Engineer: What surface does this nanobody cover on its target, a sensor histidine kinase from Selenomonadaceae?

Analyst: Mostly a face of beta strands, with neighboring loops and a short helical stretch. Every structure and outcome here is computed, and none is measured.

Engineer: Numbering runs sequentially along each chain, with no antibody scheme.

The target: DEEEVVYRVVQEGITNANRHGHAERQTITITVEQGKIYLLLYDDGEGAPVDAHGRVKEGFGLKHMKVRVGLLHGSVDYESGQAIGTRGFSLNVIIPERKDAEDFERKDR

The starting nanobody: DVQLVESGGGLVQPGGSLRLSCAASESPLGFYIIAWYRQGPGEQRELVAVIPPDDTIEYADSVKGRFTISRDNAKNMVYLLMSNLRPEDTAVYYCNRSRNGPWGQGTQVTVSS

Structure prediction before any mutation:
């Protein structure tokens, strides 16, 4: 459910900040508006490694997060500071609340 | 919307000031690492200033003390205030979440003596 996915997203963000980023600070913001849950996790660590195109090489955690969030019809957006030539990592997750909104993202019924 | 729209460029004398603006239609800019870049004639695009969600701002050494990046969350805008401009600051300026694009058209800053 939504609560479990939110918990796992936060947990993965903390793990990334500690294990790969050596972050000194992490910002976690959770906002619920208009039937959606918005999560921001930002850390001031080194950021995730990127390929020649500036894209993050997804580890198991990010891949699993995308699957879990996708099952709830949500979205995952992230950016490594390394793609910008700086430090840090931002993870933005949007999850529709199940109550009245689970099918609004589909084209039709 | 991943593409950001730059504005505020122009022609200015050395020592002058300009404020550039970076706008997005949908994405809350305060949730992302936003950066200003510039590209001079025949040069590669270079990072100028960075404002992450926690406001721990960084500047390229070449602009420290002269440029100020800031954010207005109510207007969903990021700004670059450029002061004490020099001819070498002449460039097209871009704001973006990613160095690999998509890039906007940018805004031209020309510092001419």
């Amino acid at each position: 459910d939504e609560e479990e996915v939110v918990y796992r997203v936060v947990q993965e963000g903390i793990t990334n900040a500690n294990r790969h980023g050596h972050a000194e600070r992490q910002t976690i913001t959770i906002t619920v508006e208009q039937g959606k849950i918005y999560l921001l996790l930002y850390d001031d660590g080194e950021g995730a490694p990127v390929d020649a195109h500036g894209r993050v090489k997804e580890g198991f955690g990010l891949k699993h997060m995308k699957v879990r969030v996708g099952l709830l019809h949500g979205s995952v957006d992230y950016e490594s500071g390394q793609a910008i030539g700086t430090r840090g990592f931002s993870l933005n997750v949007i999850i529709p609340e199940r109550k009245d909104a689970e099918d609004f993202e589909r084209k039709d019924r | 919307d991943v593409q950001l729209v730059e504005s505020g460029g122009g022609l200015v004398q050395p020592g002058g000031s300009l404020r550039l603006s970076c706008a997005a239609s949908e994405s809350p800019l305060g949730f992302y690492i936003i950066a200003w870049y510039r590209q001079g004639p025949g040069e590669q695009r270079e990072l100028v200033a960075v404002i992450p969600p926690d406001d721990t701002i960084e500047y390229a050494d070449s602009v420290k003390g002269r440029f100020t990046i800031s954010r207005d969350n109510a207007k969903n805008m990021v700004y670059l205030l450029m002061s004490n401009l020099r001819p070498e600051d002449t460039a097209v300026y871009y704001c973006n979440r990613s160095r690999n694009g998509p890039w906007g058209q940018g805004t031209q800053v020309t510092v001419s003596s």

Is Ile33Asn/Thr56Val predicted to bind weaker than this starting design, or stronger?

Analyst: Weaker, by prediction. The binder's Ile33, in CDR1, rests against target Tyr42, while Thr56 in CDR2 has no lasting contact. The variant cannot be placed reliably. Polar asparagine may suit an aromatic neighbor less well, but either substitution could be responsible.

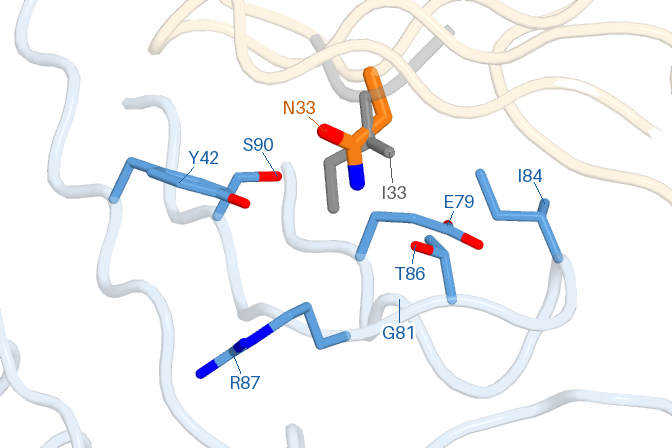
Ile33Asn near target Tyr42, Glu79 and Ser90, with the old side chain gray, the new one orange and target residues blue. Each close-up shows one of several predicted models, with close polar atoms joined by dashes; a bond that most other predictions lack is treated as absent in the text.

Engineer: Does Tyr32Leu/Asp54Trp enhance predicted binding?

Analyst: No, predicted binding drops sharply. Tyr32 in CDR1 lies against target Asn92, and Asp54 in CDR2 meets target Tyr42, close to the similarly charged Asp44. Tryptophan removes that charge but adds considerable bulk, while leucine gives up a ring. No dependable pose emerges to separate these effects.

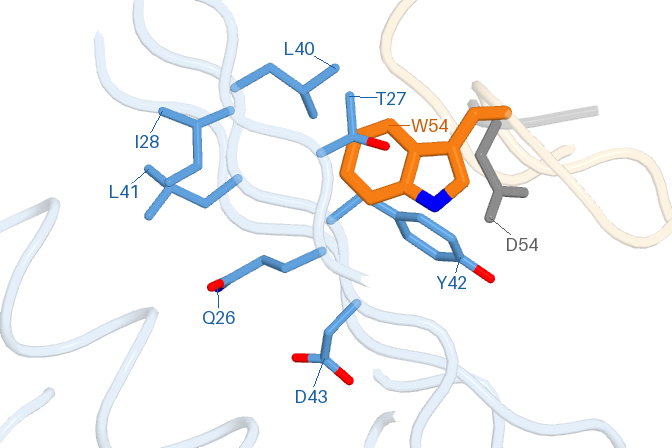
Asp54Trp, overlaid on the earlier pose, near target Thr27, Leu40 and Tyr42.

Engineer: Briefly: Val50Ala/Arg99Gly and binding?

Analyst: The pair is expected to impair it. Val50 in CDR2 only grazes target Thr86, and Arg99 in CDR3 brushes target Ala83 and Ile84. Both side chains shrink and the pose becomes uncertain, which such faint contacts hardly explain.

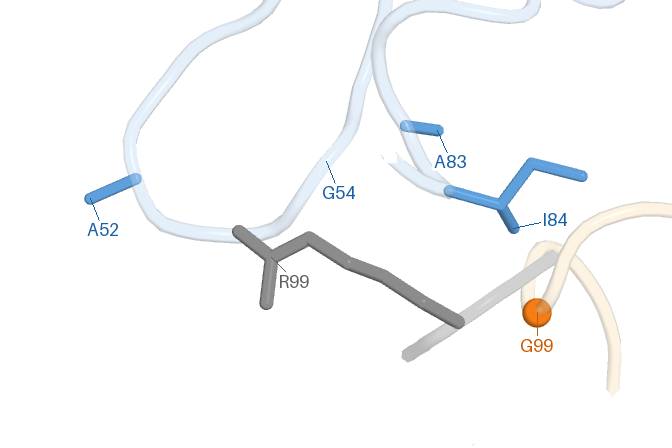
Arg99Gly near target Ala83 and Ile84.

Engineer: Does Asp54Lys/Thr56Val hurt or help?

Analyst: It hurts predicted binding badly. A positive charge near target Asp44 looks attractive, and Thr56 has no regular partner to lose, yet the variant finds no convincing placement. Reversing the charge evidently isn't enough in this pairing.

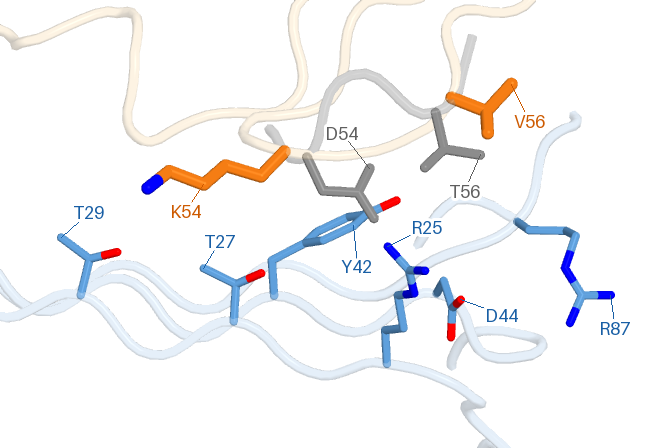
Asp54Lys/Thr56Val near target Tyr42, Asp44 and Arg87.

Engineer: Would Pro52Ile/Arg97Phe be expected to raise or lower binding?

Analyst: Lower it, most likely. Pro52 in CDR2 sits against target Tyr42, and Arg97 in CDR3 forms a salt bridge with target Asp77. Isoleucine loosens proline's backbone constraint and phenylalanine carries no charge, but with the pose unresolved, neither can be singled out.

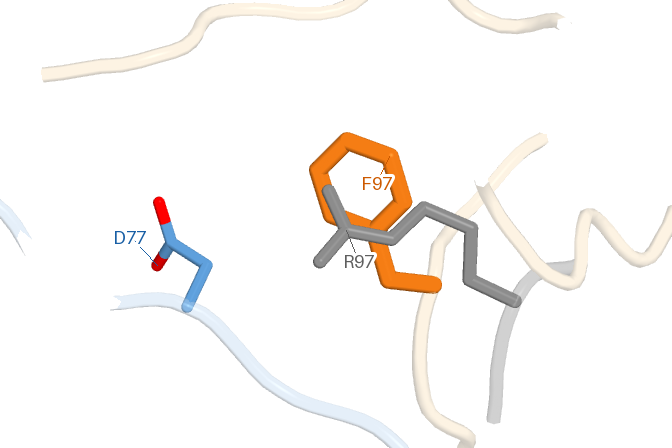
Arg97Phe beside target Asp77.

Engineer: Consider Val50Asn/Arg97Lys. Does it raise, lower or preserve modelled binding?

Analyst: It is predicted to lower it. Lysine keeps the charge that faces target Asp77, while asparagine puts a polar group where valine skims target Thr86. The placement is again unreliable, so the cause stays open.

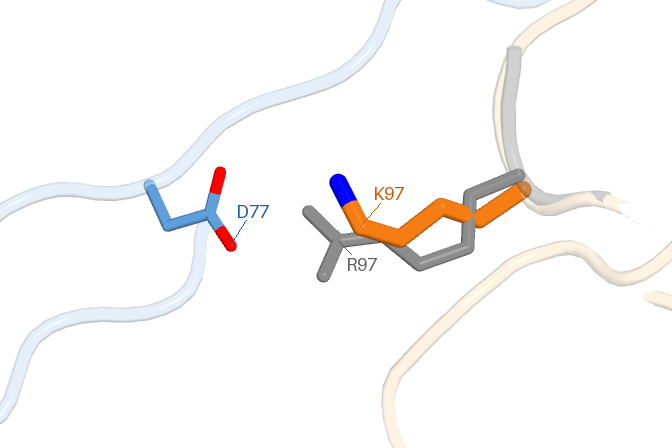
Arg97Lys, overlaid on the earlier pose, beside target Asp77.

Engineer: Would Pro53Asp/Arg99Tyr be expected to bind weaker or stronger?

Analyst: Much weaker, the prediction says, with no trustworthy pose. Pro53 in CDR2 nestles against target Leu40 and Tyr42, where burying a charge could be costly. Tyrosine's effect near target Ala83 and Ile84 cannot be read separately.

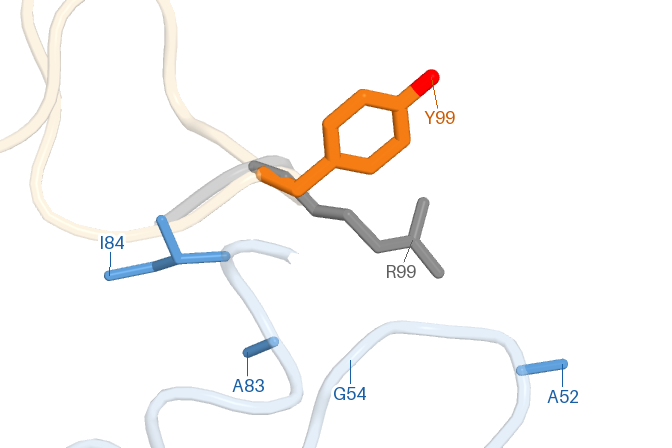
Arg99Tyr, overlaid on the earlier pose, near target Ala83 and Ile84.

Engineer: Is Pro28Lys/Pro52Phe expected to enhance binding?

Analyst: Yes, it enhances predicted binding. In CDR1, Pro28 has no stable partner, whereas Lys28 forms a salt bridge with target Glu33 and lies along Tyr38. Phe52 keeps the contact with target Tyr42 and extends to Thr86 and Arg87, although Pro53 loses target Leu40. Both longer side chains plausibly contribute by reaching more surface. This becomes the working design.

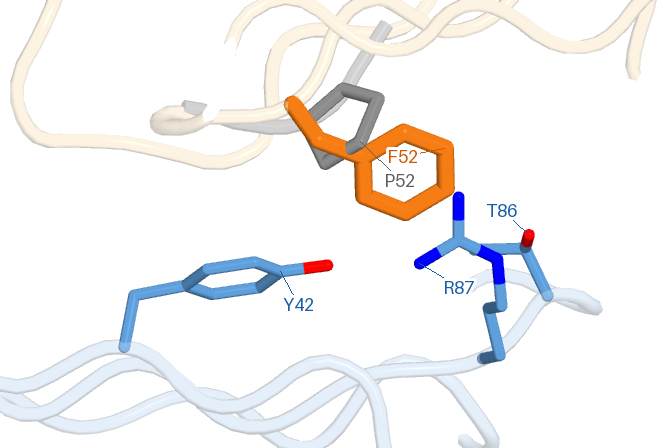
Pro52Phe among target Tyr42, Thr86 and Arg87.

Engineer: What does Lys28Ile/Phe52Pro do to binding?

Analyst: It impairs it, as modelled. Ile28 holds neither Glu33 nor Tyr38 of the target, and Pro52 retains only Tyr42. The binder's Phe31 gains a backbone hydrogen bond to target Ser90, and Arg97 a salt bridge to target Glu79, apparently without making up the loss.

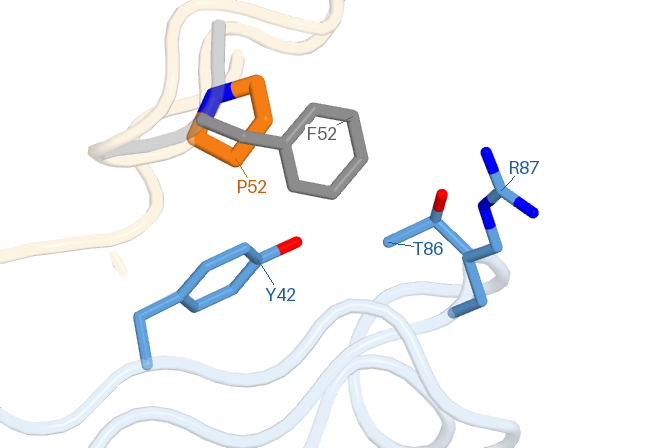
Phe52Pro beside target Tyr42, Thr86 and Arg87.

Engineer: Say whether Ile34Val/Arg97Lys hurts or helps.

Analyst: It helps predicted binding, and both substitutions join the working design. Position 34 in CDR1 has no consistent target contact either way. Lys97 gives up the salt bridge to target Asp77 and only just reaches Glu79, so that bridge appears dispensable. Ile33 trades target Ile84 for Ser90, Pro53 regains target Leu40, and Val50 eases off target Thr86. The loops may settle better, but the contacts offer no clear explanation.

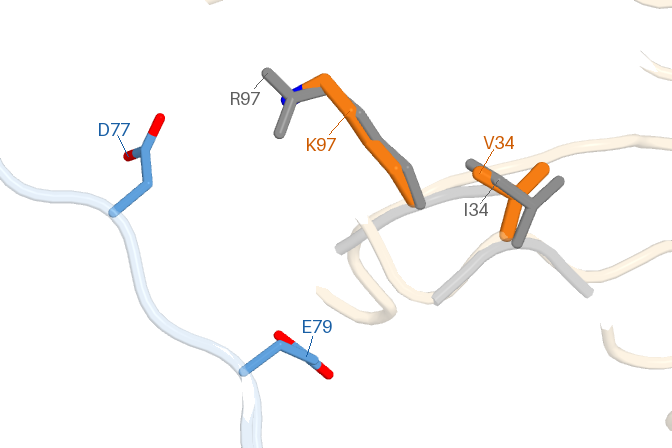
Ile34Val/Arg97Lys with target Asp77 and Glu79.

Engineer: Relative to the working design, would Lys28Pro/Thr56Val be expected to raise or lower binding?

Analyst: Lower it greatly, by prediction. Pro28 still touches target Tyr38 but cannot pair with Glu33. Thr56 by now hydrogen-bonds to target Arg87, and valine, similar in shape but lacking the hydroxyl, scarcely touches it. Those polar losses probably outweigh the salt bridge that Lys97 forms with target Asp77.

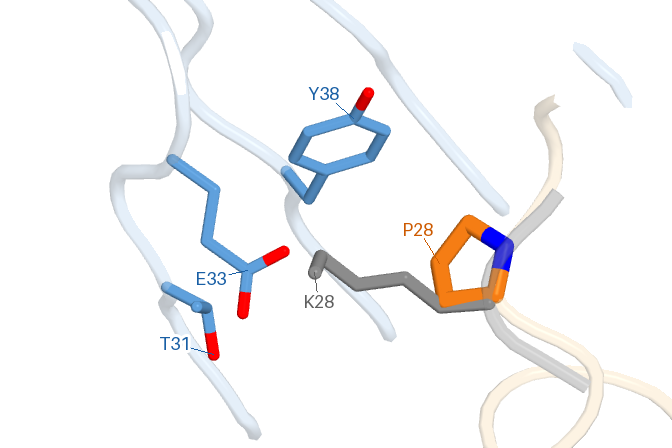
Lys28Pro near target Glu33 and Tyr38.

Engineer: Consider Phe31Val/Ile33Gly. Is computed binding raised, lowered or preserved?

Analyst: Predicted binding is lowered severely. Phe31 in CDR1 spreads over target Thr29, Tyr38, Leu39 and Leu40, with a backbone hydrogen bond to Asn92, and Ile33 covers target Tyr42 and Ser90. Shrinking both likely strips away central packing, and no credible pose remains.

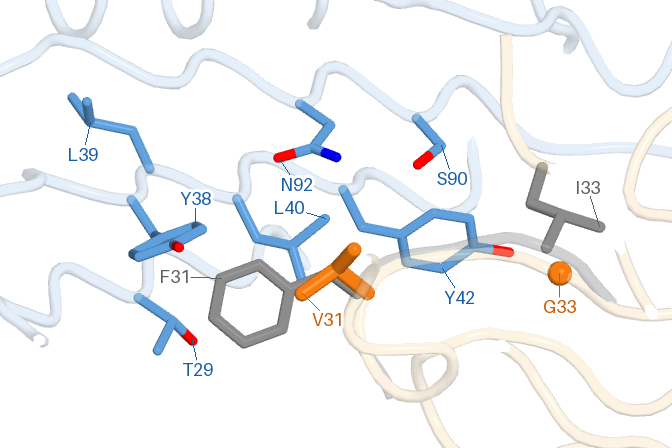
Phe31Val/Ile33Gly over target Tyr38, Leu40, Tyr42 and Asn92.

Engineer: Is Phe52Trp/Asp54Ser predicted to bind weaker or stronger?

Analyst: Far weaker, as modelled, and without a settled pose. Tryptophan may be too large for Phe52's place among target Tyr42, Thr86 and Arg87. Serine removes the like charge near target Asp44, but every replacement of Asp54 so far comes in a pair that fares poorly, so the aspartate may matter too.

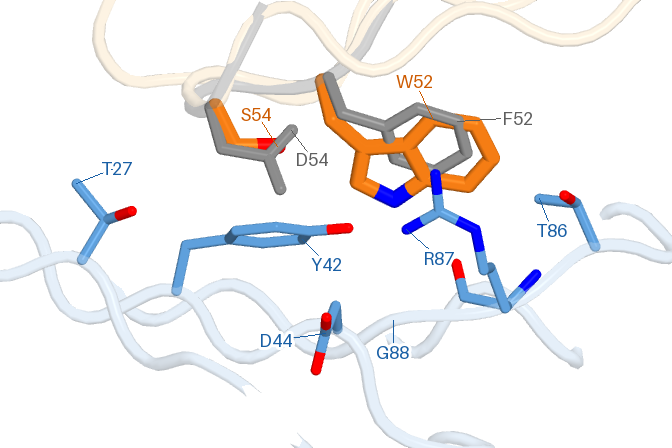
Phe52Trp/Asp54Ser, overlaid on the earlier pose, near target Tyr42, Asp44 and Arg87.

Engineer: Does Gly30Trp/Arg99Tyr enhance modelled binding?

Analyst: Yes, in the prediction, and both carry forward. Gly30 in CDR1 hardly reaches target Leu40, while Trp30 leans on target Thr29. Phe31 leaves that threonine and adds packing against target Asn92 and Ile94. Tyr99 keeps arginine's contact with target Ala83 and Ile84, exchanging a hydrogen bond to the Ala83 backbone for a backbone hydrogen bond with Glu79. Ile33 also reaches Glu79, and Asp54 is no longer close to target Asp44. Broader packing may explain the gain. The earlier setback with Tyr99 thus probably reflects Pro53Asp or the different background.

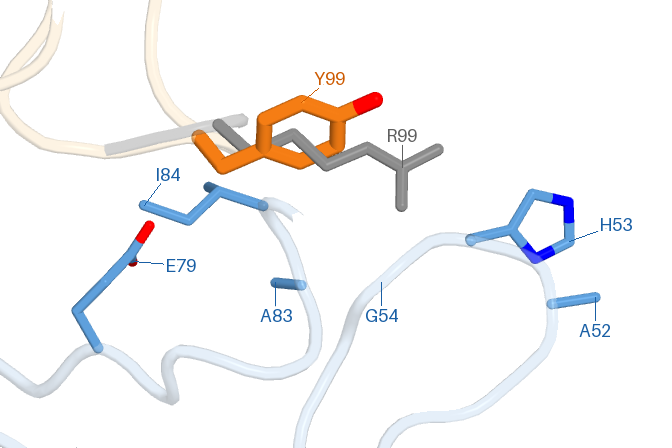
Arg99Tyr near target Glu79, Ala83 and Ile84.

Engineer: Briefly: Phe52Pro/Tyr99Arg and binding?

Analyst: The pair is predicted to impair it heavily. Arg99 keeps tyrosine's contacts and adds a hydrogen bond to the backbone of target Ala83. Pro52, however, holds target Tyr42 without Thr86 or Arg87, and the binder's Thr56 and Glu58 lose their hydrogen bond and packing, respectively, with Arg87. This suggests that Phe52 organizes CDR2 against that loop, though it isn't changed alone.

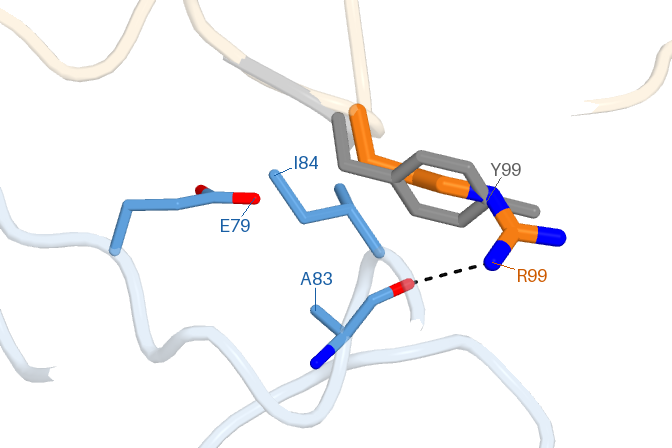
Tyr99Arg near target Glu79, Ala83 and Ile84.

Engineer: Does Val50Ile/Pro53Leu hurt or help?

Analyst: It hurts expected binding a great deal. Ile50 brushes target Ile84 instead of Thr86, and Leu53 keeps proline's partners, target Leu40 and Tyr42. Elsewhere, Trp30 shifts from target Thr29 to Thr31 and Tyr38, framework Leu47 meets target Ile84, and Ile33 loses target Glu79 and Ser90. The extra bulk, or the loss of proline's rigidity, may unseat the loops.

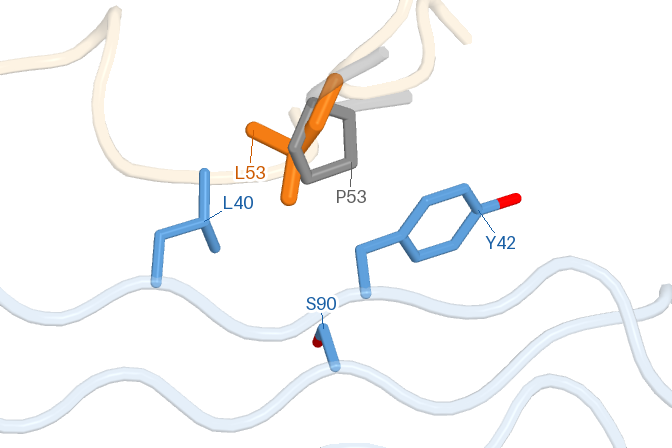
Pro53Leu near target Leu40, Tyr42 and Ser90.

Engineer: Which design comes out best overall?

Analyst: The one carrying Pro28Lys/Gly30Trp/Ile34Val/Pro52Phe/Arg97Lys/Arg99Tyr. It is predicted to bind far better than the start, with a confidently modelled interface.

Its sequence: DVQLVESGGGLVQPGGSLRLSCAASESKLWFYIVAWYRQGPGEQRELVAVIFPDDTIEYADSVKGRFTISRDNAKNMVYLLMSNLRPEDTAVYYCNKSYNGPWGQGTQVTVSS

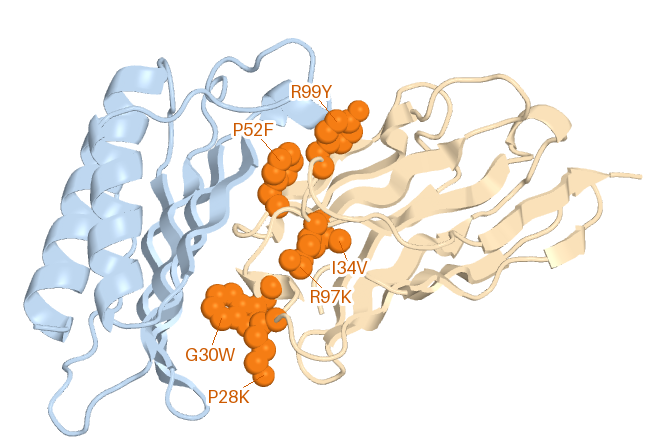
The whole final complex, with the target pale blue, the binder pale orange and side chains that differ from the start as orange spheres.

Engineer: What does this target want from a binder?

Analyst: The predictions favor hydrophobic coverage of the strands around target Tyr38, Leu40 and Tyr42, supplied by the binder's Phe31, Ile33, Phe52 and rigid Pro53. Aromatic side chains extend that footprint: Trp30 at target Thr29, Tyr32 at Asn92, and Tyr99 with framework Tyr37 at Ile84. Around it, they favor matched polar groups: a positive residue at 28 for target Glu33, a hydroxyl at 56 for Arg87, and Glu58 for both Thr86 and Arg87.

They disfavor shrinking 31 and 33, returning 28 or 52 to proline, enlarging 52 to tryptophan, and replacing Val50, Pro53 or Asp54, even though that aspartate starts near a like charge. A salt bridge to target Asp77 appears optional. Since every substitution comes paired with another, each of these preferences remains an inference.